Mutating a minibinder against a CS domain-containing protein

The target is a CS domain-containing protein from Mesangiospermae.

Target sequence: MSEKLAPEKRHSFFHGSQKVFEWDQTLEEVNVYITLPPNVPTKLFYCKIQSKHVEVGIKGNPPYLNHDLSCPVKTDSSFWTLEDDTMHITLQKREKGYTWSSPIVGEGQLDPYSTDLEQKRLMLQRFQEEASNCSFFQLS

Starting binder: RARIIIMAGDDNQVFDVSDPSYRSQYRRLGRRFERRAAEYAASGDGDSRTRRRLLRLAAILYEAAQ

The two are predicted to dock like this:
């Protein structure tokens, strides 16, 4: 039976029993999703993206996240948005095609077997997306 | 409820698109996001998800500018 990888490809990062963020990746990007408290004025949230570091927090408070990134990113094309009380950080991989086992150093690493499966899943998803988006015969 | 807060590069610009007093700024920001989407495609890093996300954000901003 042909199996597509389900939405469960989004990984959760926990500190103790508390989910801190979710993340996923493509061959080119790492996405980090943080649910924000709704009672904080939106303008107080910040995200600082550096080549090997990310900091997220509320102005005037200790950072919520303050971690080294697993691999370098292109700061010029990395960005973040706030949508529906979720901060969505998109990090552009400097070395595209390299599969990350975690967004951050030292915690939440996928084991080597799971990382290899992630890479195979990303390659398959890319081929499936290219087949679906390659609608040349449908347009002509 | 969508609160669209948009950051690009070194500029931290935060907008609630339900506020009509910033229509010209929404149109300019929408064009900026379209340009960013085109730059992703031109660089060869064109992840279709991120290009579509940027174009969707631009469309929201253009609608807010009407």
């Amino acid at each position: 039976m042909s199996e597509k990888l389900a939405p469960e490809k989004r990984h959760s990062f926990f500190h103790g029993s508390q989910k801190v963020f979710e993340w996923d990746q493509t061959l080119e990007e790492v996405n980090v999703y943080i649910t924000l408290p709704p009672n904080v004025p939106t303008k107080l949230f910040y995200c600082k993206i550096q080549s090997k570091h990310v900091e997220v927090g509320i102005k005037g408070n200790p950072p919520y996240l303050n971690h080294d990134l697993s691999c370098p990113v292109k700061t010029d094309s990395s960005f973040w948005t706030l949508e529906d009380d979720t901060m969505h950080i998109t990090l552009q991989k400097r070395e595209k095609g390299y599969t990350w086992s975690s967004p951050i150093v030292g915690e939440g690493q996928l084991d080597p077997y799971s990382t290899d499966l992630e890479q195979k899943r990303l390659m398959l998803q890319r081929f499936q997306e290219e087949a679906s988006n390659c609608s040349f015969f449908q347009l002509s | 409820r969508a609160r669209i807060i948009i950051m690009a590069g070194d500029d931290n610009q935060v907008f609630d698109v339900s506020d009509p007093s910033y229509r010209s700024q929404y149109r300019r920001l929408g064009r900026r996001f379209e340009r960013r989407a085109a730059e992703y495609a031109a660089s060869g890093d064109g992840d279709s998800r991120t290009r579509r996300r940027l174009l969707r954000l631009a469309a929201i901003l253009y609608e807010a500018a009407q």

All structures here are computed, as is every verdict on whether binding rises, falls or holds; nothing is measured.

1. The starting binder is the first incumbent, and its loop residue V14 has no steady target contact. Is the V14I candidate a weaker or stronger partner? Result: apparently neither, in the prediction. The longer isoleucine reaches target W80, but this contact seems to add little, and the incumbent stays.

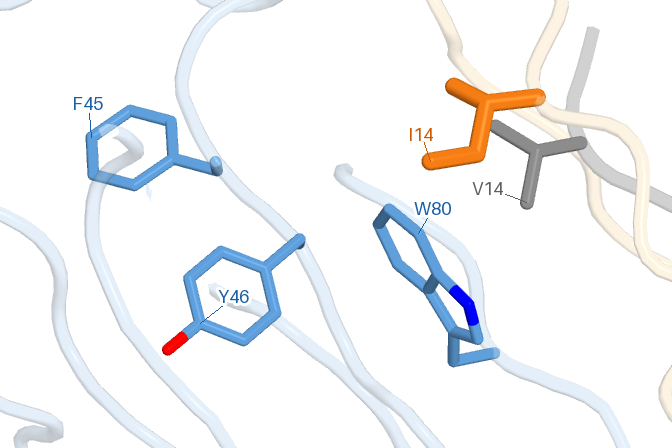
V14I near target F45, Y46 and W80, with the old binder laid onto the new pose, the old side chain gray, the new one orange and target residues blue. Dashes in these pictures mark polar contacts in a single prediction; the discussion ignores those that don't recur across predictions.

2. M7, in the binder's strand, packs against target W80 and shares a backbone hydrogen bond with it. What does M7Q do to binding? Result: no effect is predicted. Glutamine keeps both interactions and adds a hydrogen bond to W80, so a polar side chain seems acceptable here. The mutation is set aside.

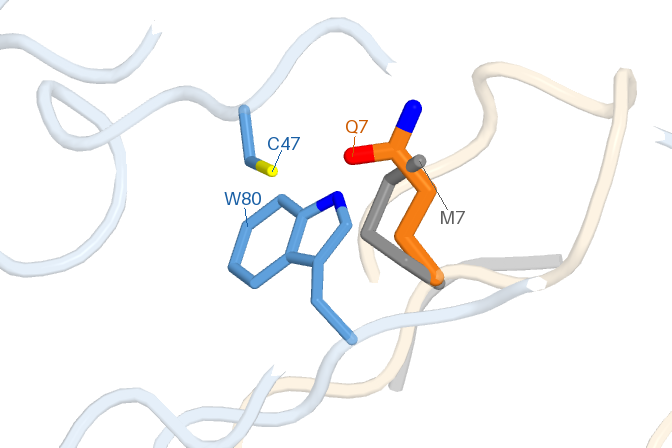
M7Q with target C47 and W80.

3. Binder loop residue R3 hydrogen-bonds to target T42. R53, in the binder's second helix, lies against target F79 and H88, hydrogen-bonds to T81, H88 and T90, and forms a salt bridge with E83. Does R3F/R53A bind more tightly than the incumbent? Result: no, far less tightly by prediction, and it is dropped. The candidate cannot be placed reliably on the target. Alanine could not maintain the arginine's network, a plausible cause, though R3F may contribute.

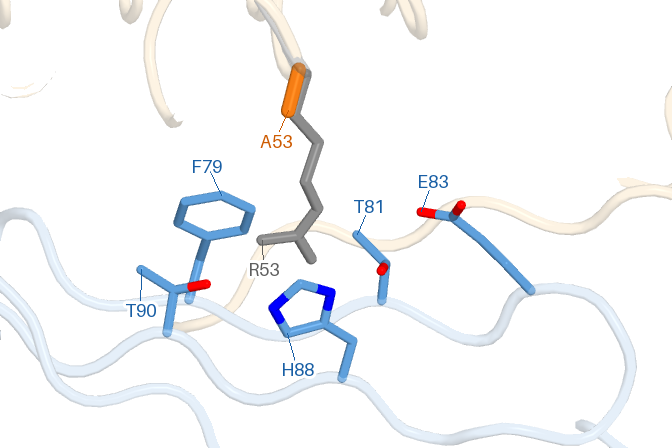
R53A with target F79, T81, E83, H88 and T90, the variant laid onto the earlier design's pose.

4. Binder R1 and I6 only graze target D84 and W80, respectively, while strand residue I5 rests on target T42 and L82 and pairs with the L82 backbone. What is the expected outcome of R1Q/I5L/I6V? Result: likely comparable to the incumbent, which stays. Binder L5 retains only the L82 packing, V6 brushes target T81, and Q1 has no steady partner. The contacts do not explain why losing the backbone bond costs so little.

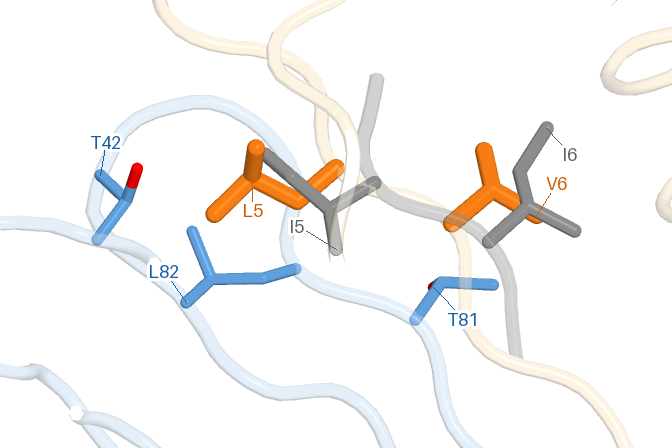
I5L/I6V with target T42, T81 and L82.

5. Binder M7 still has its packing and backbone bond with target W80. Is the binder improved by M7E? Result: it appears not; predicted binding is essentially unchanged, and methionine stays. Glutamate makes no steady target contact, which suggests that position 7 contributes little in this design.

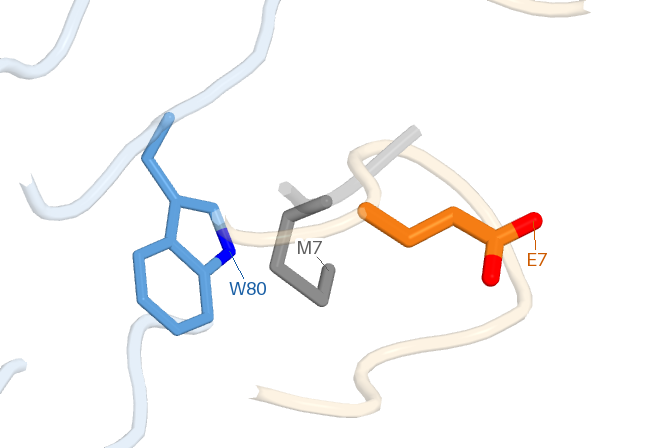
M7E with target W80.

6. Binder I5 sits against target T42 and L82, with a backbone bond to the latter. Is the I5M candidate a weaker or stronger partner? Result: apparently neither, as modelled. The long, flexible methionine keeps those contacts and also reaches target K43 and W80. More contact does not necessarily bring a gain, and the incumbent stands.

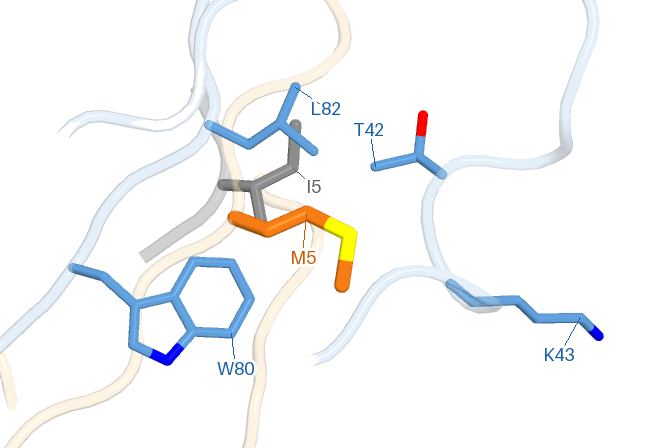
I5M with target T42, K43, W80 and L82.

7. Binder R53 engages target strand residues F79, T81, E83, H88 and T90. What does R53L do to binding? Result: it is predicted to impair it, and is rejected. No dependable bound arrangement emerges. Leucine offers hydrophobic bulk but no side-chain hydrogen bonds or charge, so this single mutation suggests that the arginine's reach and polar tip matter.

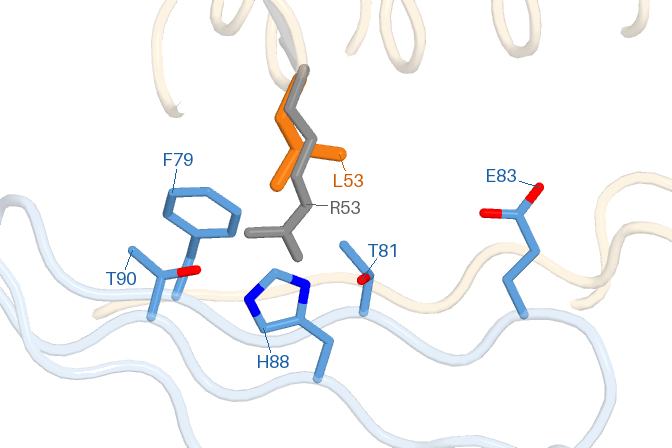
R53L with target F79, T81, E83, H88 and T90.

8. Binder M7 contacts target W80. In the loop between the binder's helices, D45 forms a salt bridge with target K96, and D47 hydrogen-bonds to target T26 near the like charges of E28 and E29. Does M7Q/D45R/D47R bind more tightly than the incumbent? Result: yes, more tightly by prediction, and it becomes the incumbent. Binder R45 forms a salt bridge with target E28, despite lying against positive R126. Binder R47 meets target S132, while Q7 only skims S78 and F79. Since M7Q alone was neutral, relieving repulsion near the target's glutamates is a likely explanation, though neither arginine is tested separately.

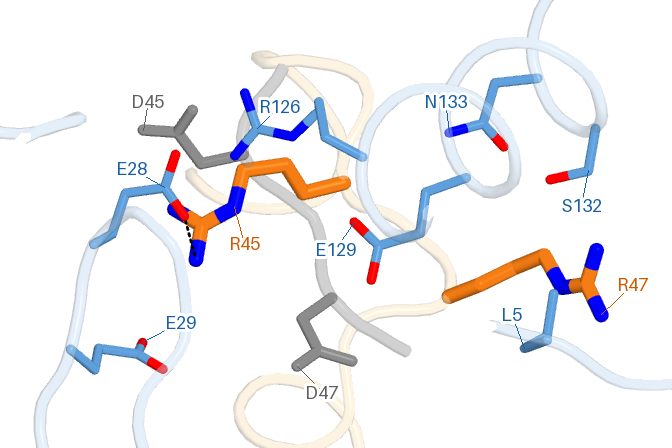
D45R/D47R with target L5, E28, E29, R126, E129, S132 and N133, the old binder laid onto the new pose.

9. G9, in the loop after the binder's strand, makes only glancing contact with target T75 and D76. What is the expected outcome of G9A? Result: likely much improved, making this candidate the incumbent. Alanine nestles against target I49, T75 and S78 and gains a backbone hydrogen bond with S78. Its methyl group probably fills a small hollow, and it may also steady a loop that glycine leaves flexible.

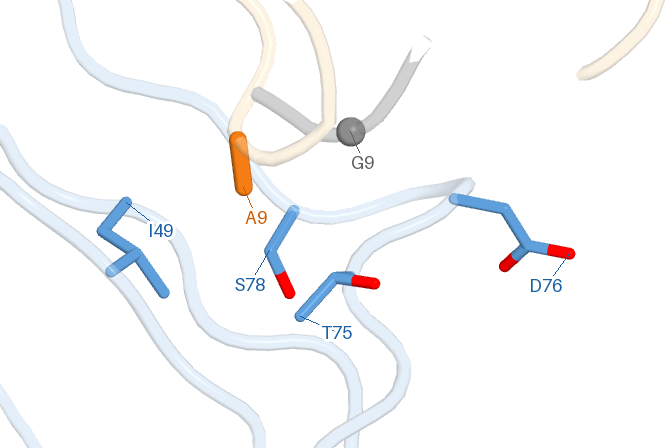
G9A with target I49, T75, D76 and S78.

10. Binder I5 now packs against target W80 and L82. Y40, in the binder's first helix, hydrogen-bonds to target E29 and Q92, and the backbone of binder loop residue G44 bonds to target N133. Is the binder improved by I5Y/Y40Q/G44S? Result: it appears not; predicted binding worsens sharply, and the incumbent stays. Binder Y5 keeps its backbone bond to target L82 but trades its packing for T42 and K43. Binder Q40 scarcely reaches target Q92, S44 has no steady contact, and R45 loses its salt bridge to target E28. Any of these changes could contribute.

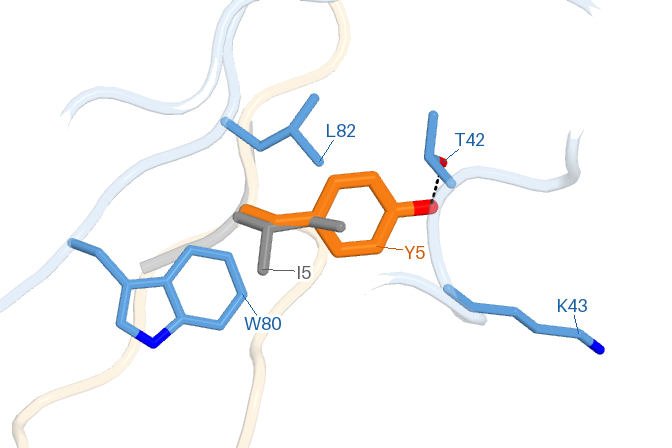
I5Y with target T42, K43, W80 and L82.

11. Binder I6 rests on target T81, A9 fits among target I49, T75 and S78, and second-helix R56 forms a salt bridge with target E83. Is the I6V/A9P/R56E candidate a weaker or stronger partner? Result: far weaker, the prediction suggests, so it is discarded. Binder V6 and P9 retain only faint contacts, the backbone bond to target S78 disappears, and E56 has no steady partner. Proline's constrained backbone may spoil the fit, and glutamate cannot replace a positive charge opposite E83, but the effects cannot be separated.

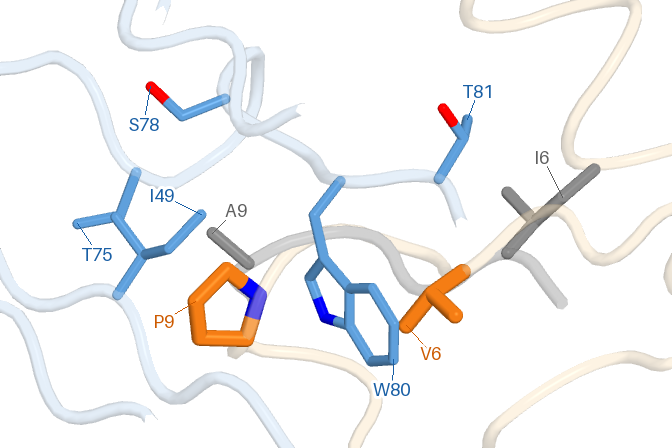
A9P/I6V with target I49, T75, S78, W80 and T81.

12. In the binder, first-helix R36 lies against target S77, G44 bonds through its backbone to target N133, and second-helix R49 forms a salt bridge with target E8. What does R36Y/G44R/R49V do to binding? Result: it is expected to impair it, and the incumbent remains. Binder Y36 packs against target D76 and S77 and bonds to the D76 backbone. However, R44 loses the N133 bond and V49 loses the salt bridge, which may outweigh that gain.

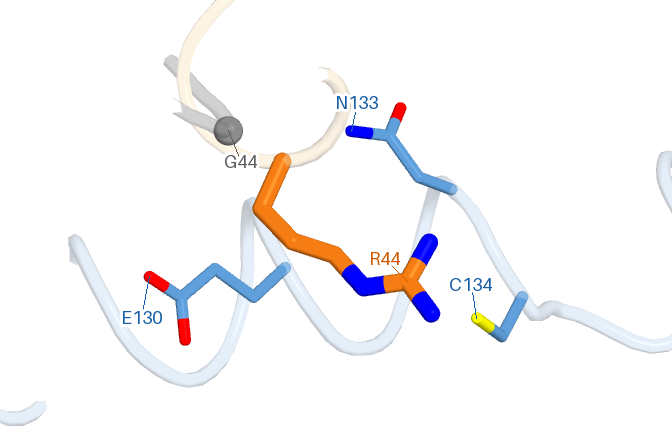
G44R with target E130, N133 and C134.

13. Binder R3 brushes target T42, L82 and E83, Y40 bonds to target E29 and Q92, and R49 pairs with target E8. Does R3Y/Y40K/R49K bind more tightly than the incumbent? Result: no, far less tightly in the model, and it is dropped. Binder Y3 remains marginal, K49 preserves the E8 salt bridge, and K40 forms salt bridges with target E28 and E29. These contacts do not readily explain the fall, although lysine may be a poor substitute for the tyrosine's ring and hydroxyl.

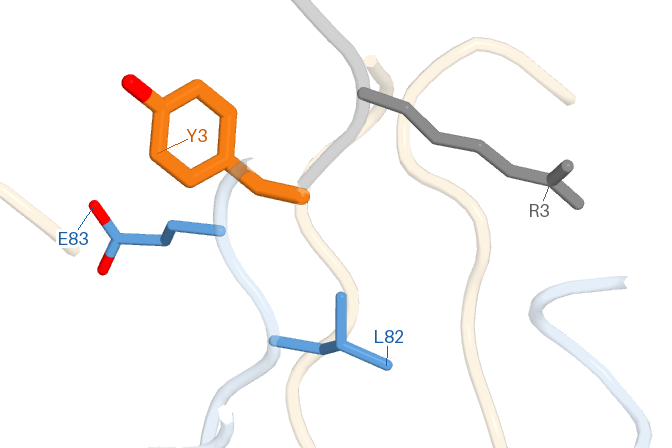
R3Y with target L82 and E83, the old binder laid onto the new pose.

14. In the binder's second helix, T50 touches and hydrogen-bonds to target E29, while Y62 has no steady target contact. What is the expected outcome of T50M/Y62R? Result: likely improved, and the candidate becomes the incumbent. Binder M50 gives up the hydrogen bond but stretches across target E29, F79 and T90, whereas R62 still has no partner. Added packing on F79 is the more evident explanation, though an indirect effect of Y62R remains possible.

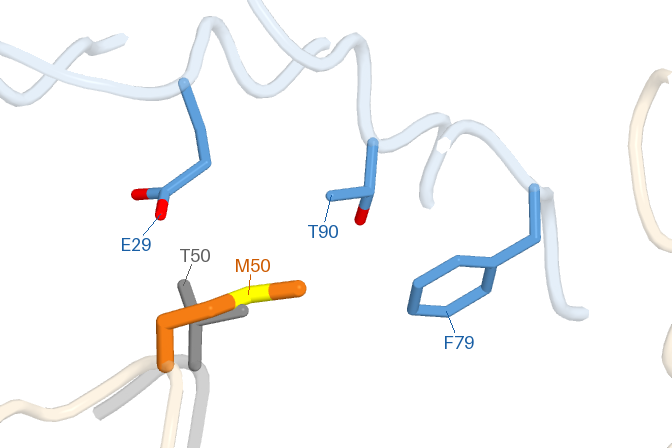
T50M with target E29, F79 and T90.

15. Binder Y40 hydrogen-bonds to target E29, R47 rests on target S132, and R53 packs against target F79 and H88 while bonding to T81 and H88. Is the binder improved by Y40N/R47P/R53Q? Result: it appears not; predicted binding worsens, so the incumbent holds. Binder N40 only grazes target E28, P47 meets target N133, and G44 loses its bond to N133. Binder Q53 keeps target F79 and bonds to T90 but loses T81 and H88. The shorter side chains at 40 and 53 may both fail to reach their former partners.

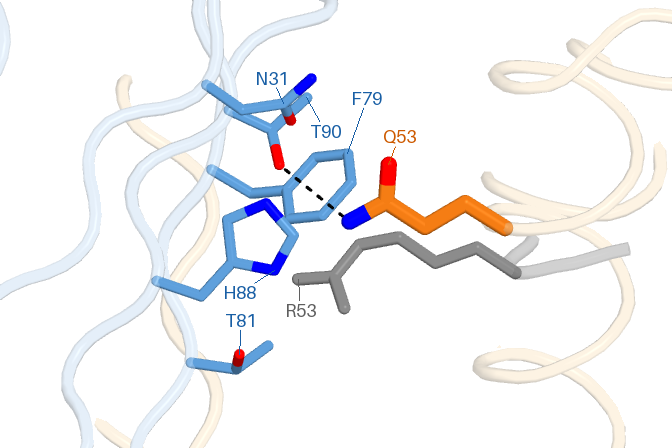
R53Q with target N31, F79, T81, H88 and T90.

16. Binder V14 now rests on target W80, and R53 engages target F79, T81 and H88. Is the V14Y/R53L candidate a weaker or stronger partner? Result: much weaker, as computed, and it is rejected. Binder Y14 merely skirts target K43, K59 and W80, and L53 keeps only target F79. The missing hydrogen bonds fit the earlier setback with R53L alone, though the bulky tyrosine may add to the cost.

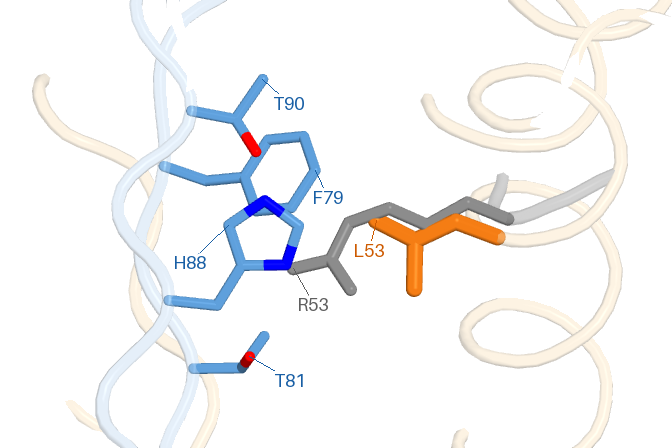
R53L with target F79, T81, H88 and T90.

The best design overall is candidate 14, which carries M7Q/G9A/D45R/D47R/T50M/Y62R. It is predicted to bind far better than the starting binder, through a confidently modelled interface.

Final binder: RARIIIQAADDNQVFDVSDPSYRSQYRRLGRRFERRAAEYAASGRGRSRMRRRLLRLAAILREAAQ

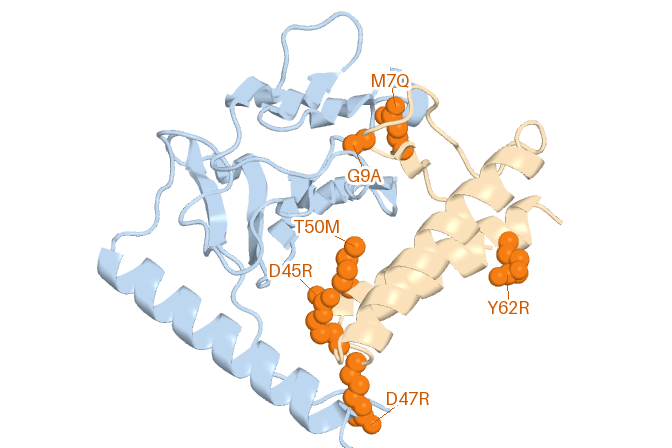
The whole final complex, with the target pale blue, the binder pale orange and side chains that differ from the start as orange spheres.

The predictions favor a binder strand paired with the target backbone at W80 and L82, followed by a small alanine at binder position 9 against target I49, T75 and S78. That alanine is the clearest single gain. Binder positions 5, 7 and 14 tolerate some substitutions, but extra contact with target W80 brings no evident reward.

They also favor covering target F79 with hydrophobic side chains, supplied by binder F33, M50, L54 and L57, while binder R53 hydrogen-bonds to target T81 and H88. Every candidate replacing that arginine fares worse. Near target E28 and E29, the preferred combination is arginine at binder positions 45 and 47 with tyrosine at 40. Binder R49 and R56 supply further positive charge opposite target E8, D24 and E83.

The predictions argue against leucine at binder position 53 and, less directly, aspartates at 45 and 47. Replacing binder Y40 or G44, or putting proline at position 9, also looks unfavorable, though that evidence comes only from combined mutations.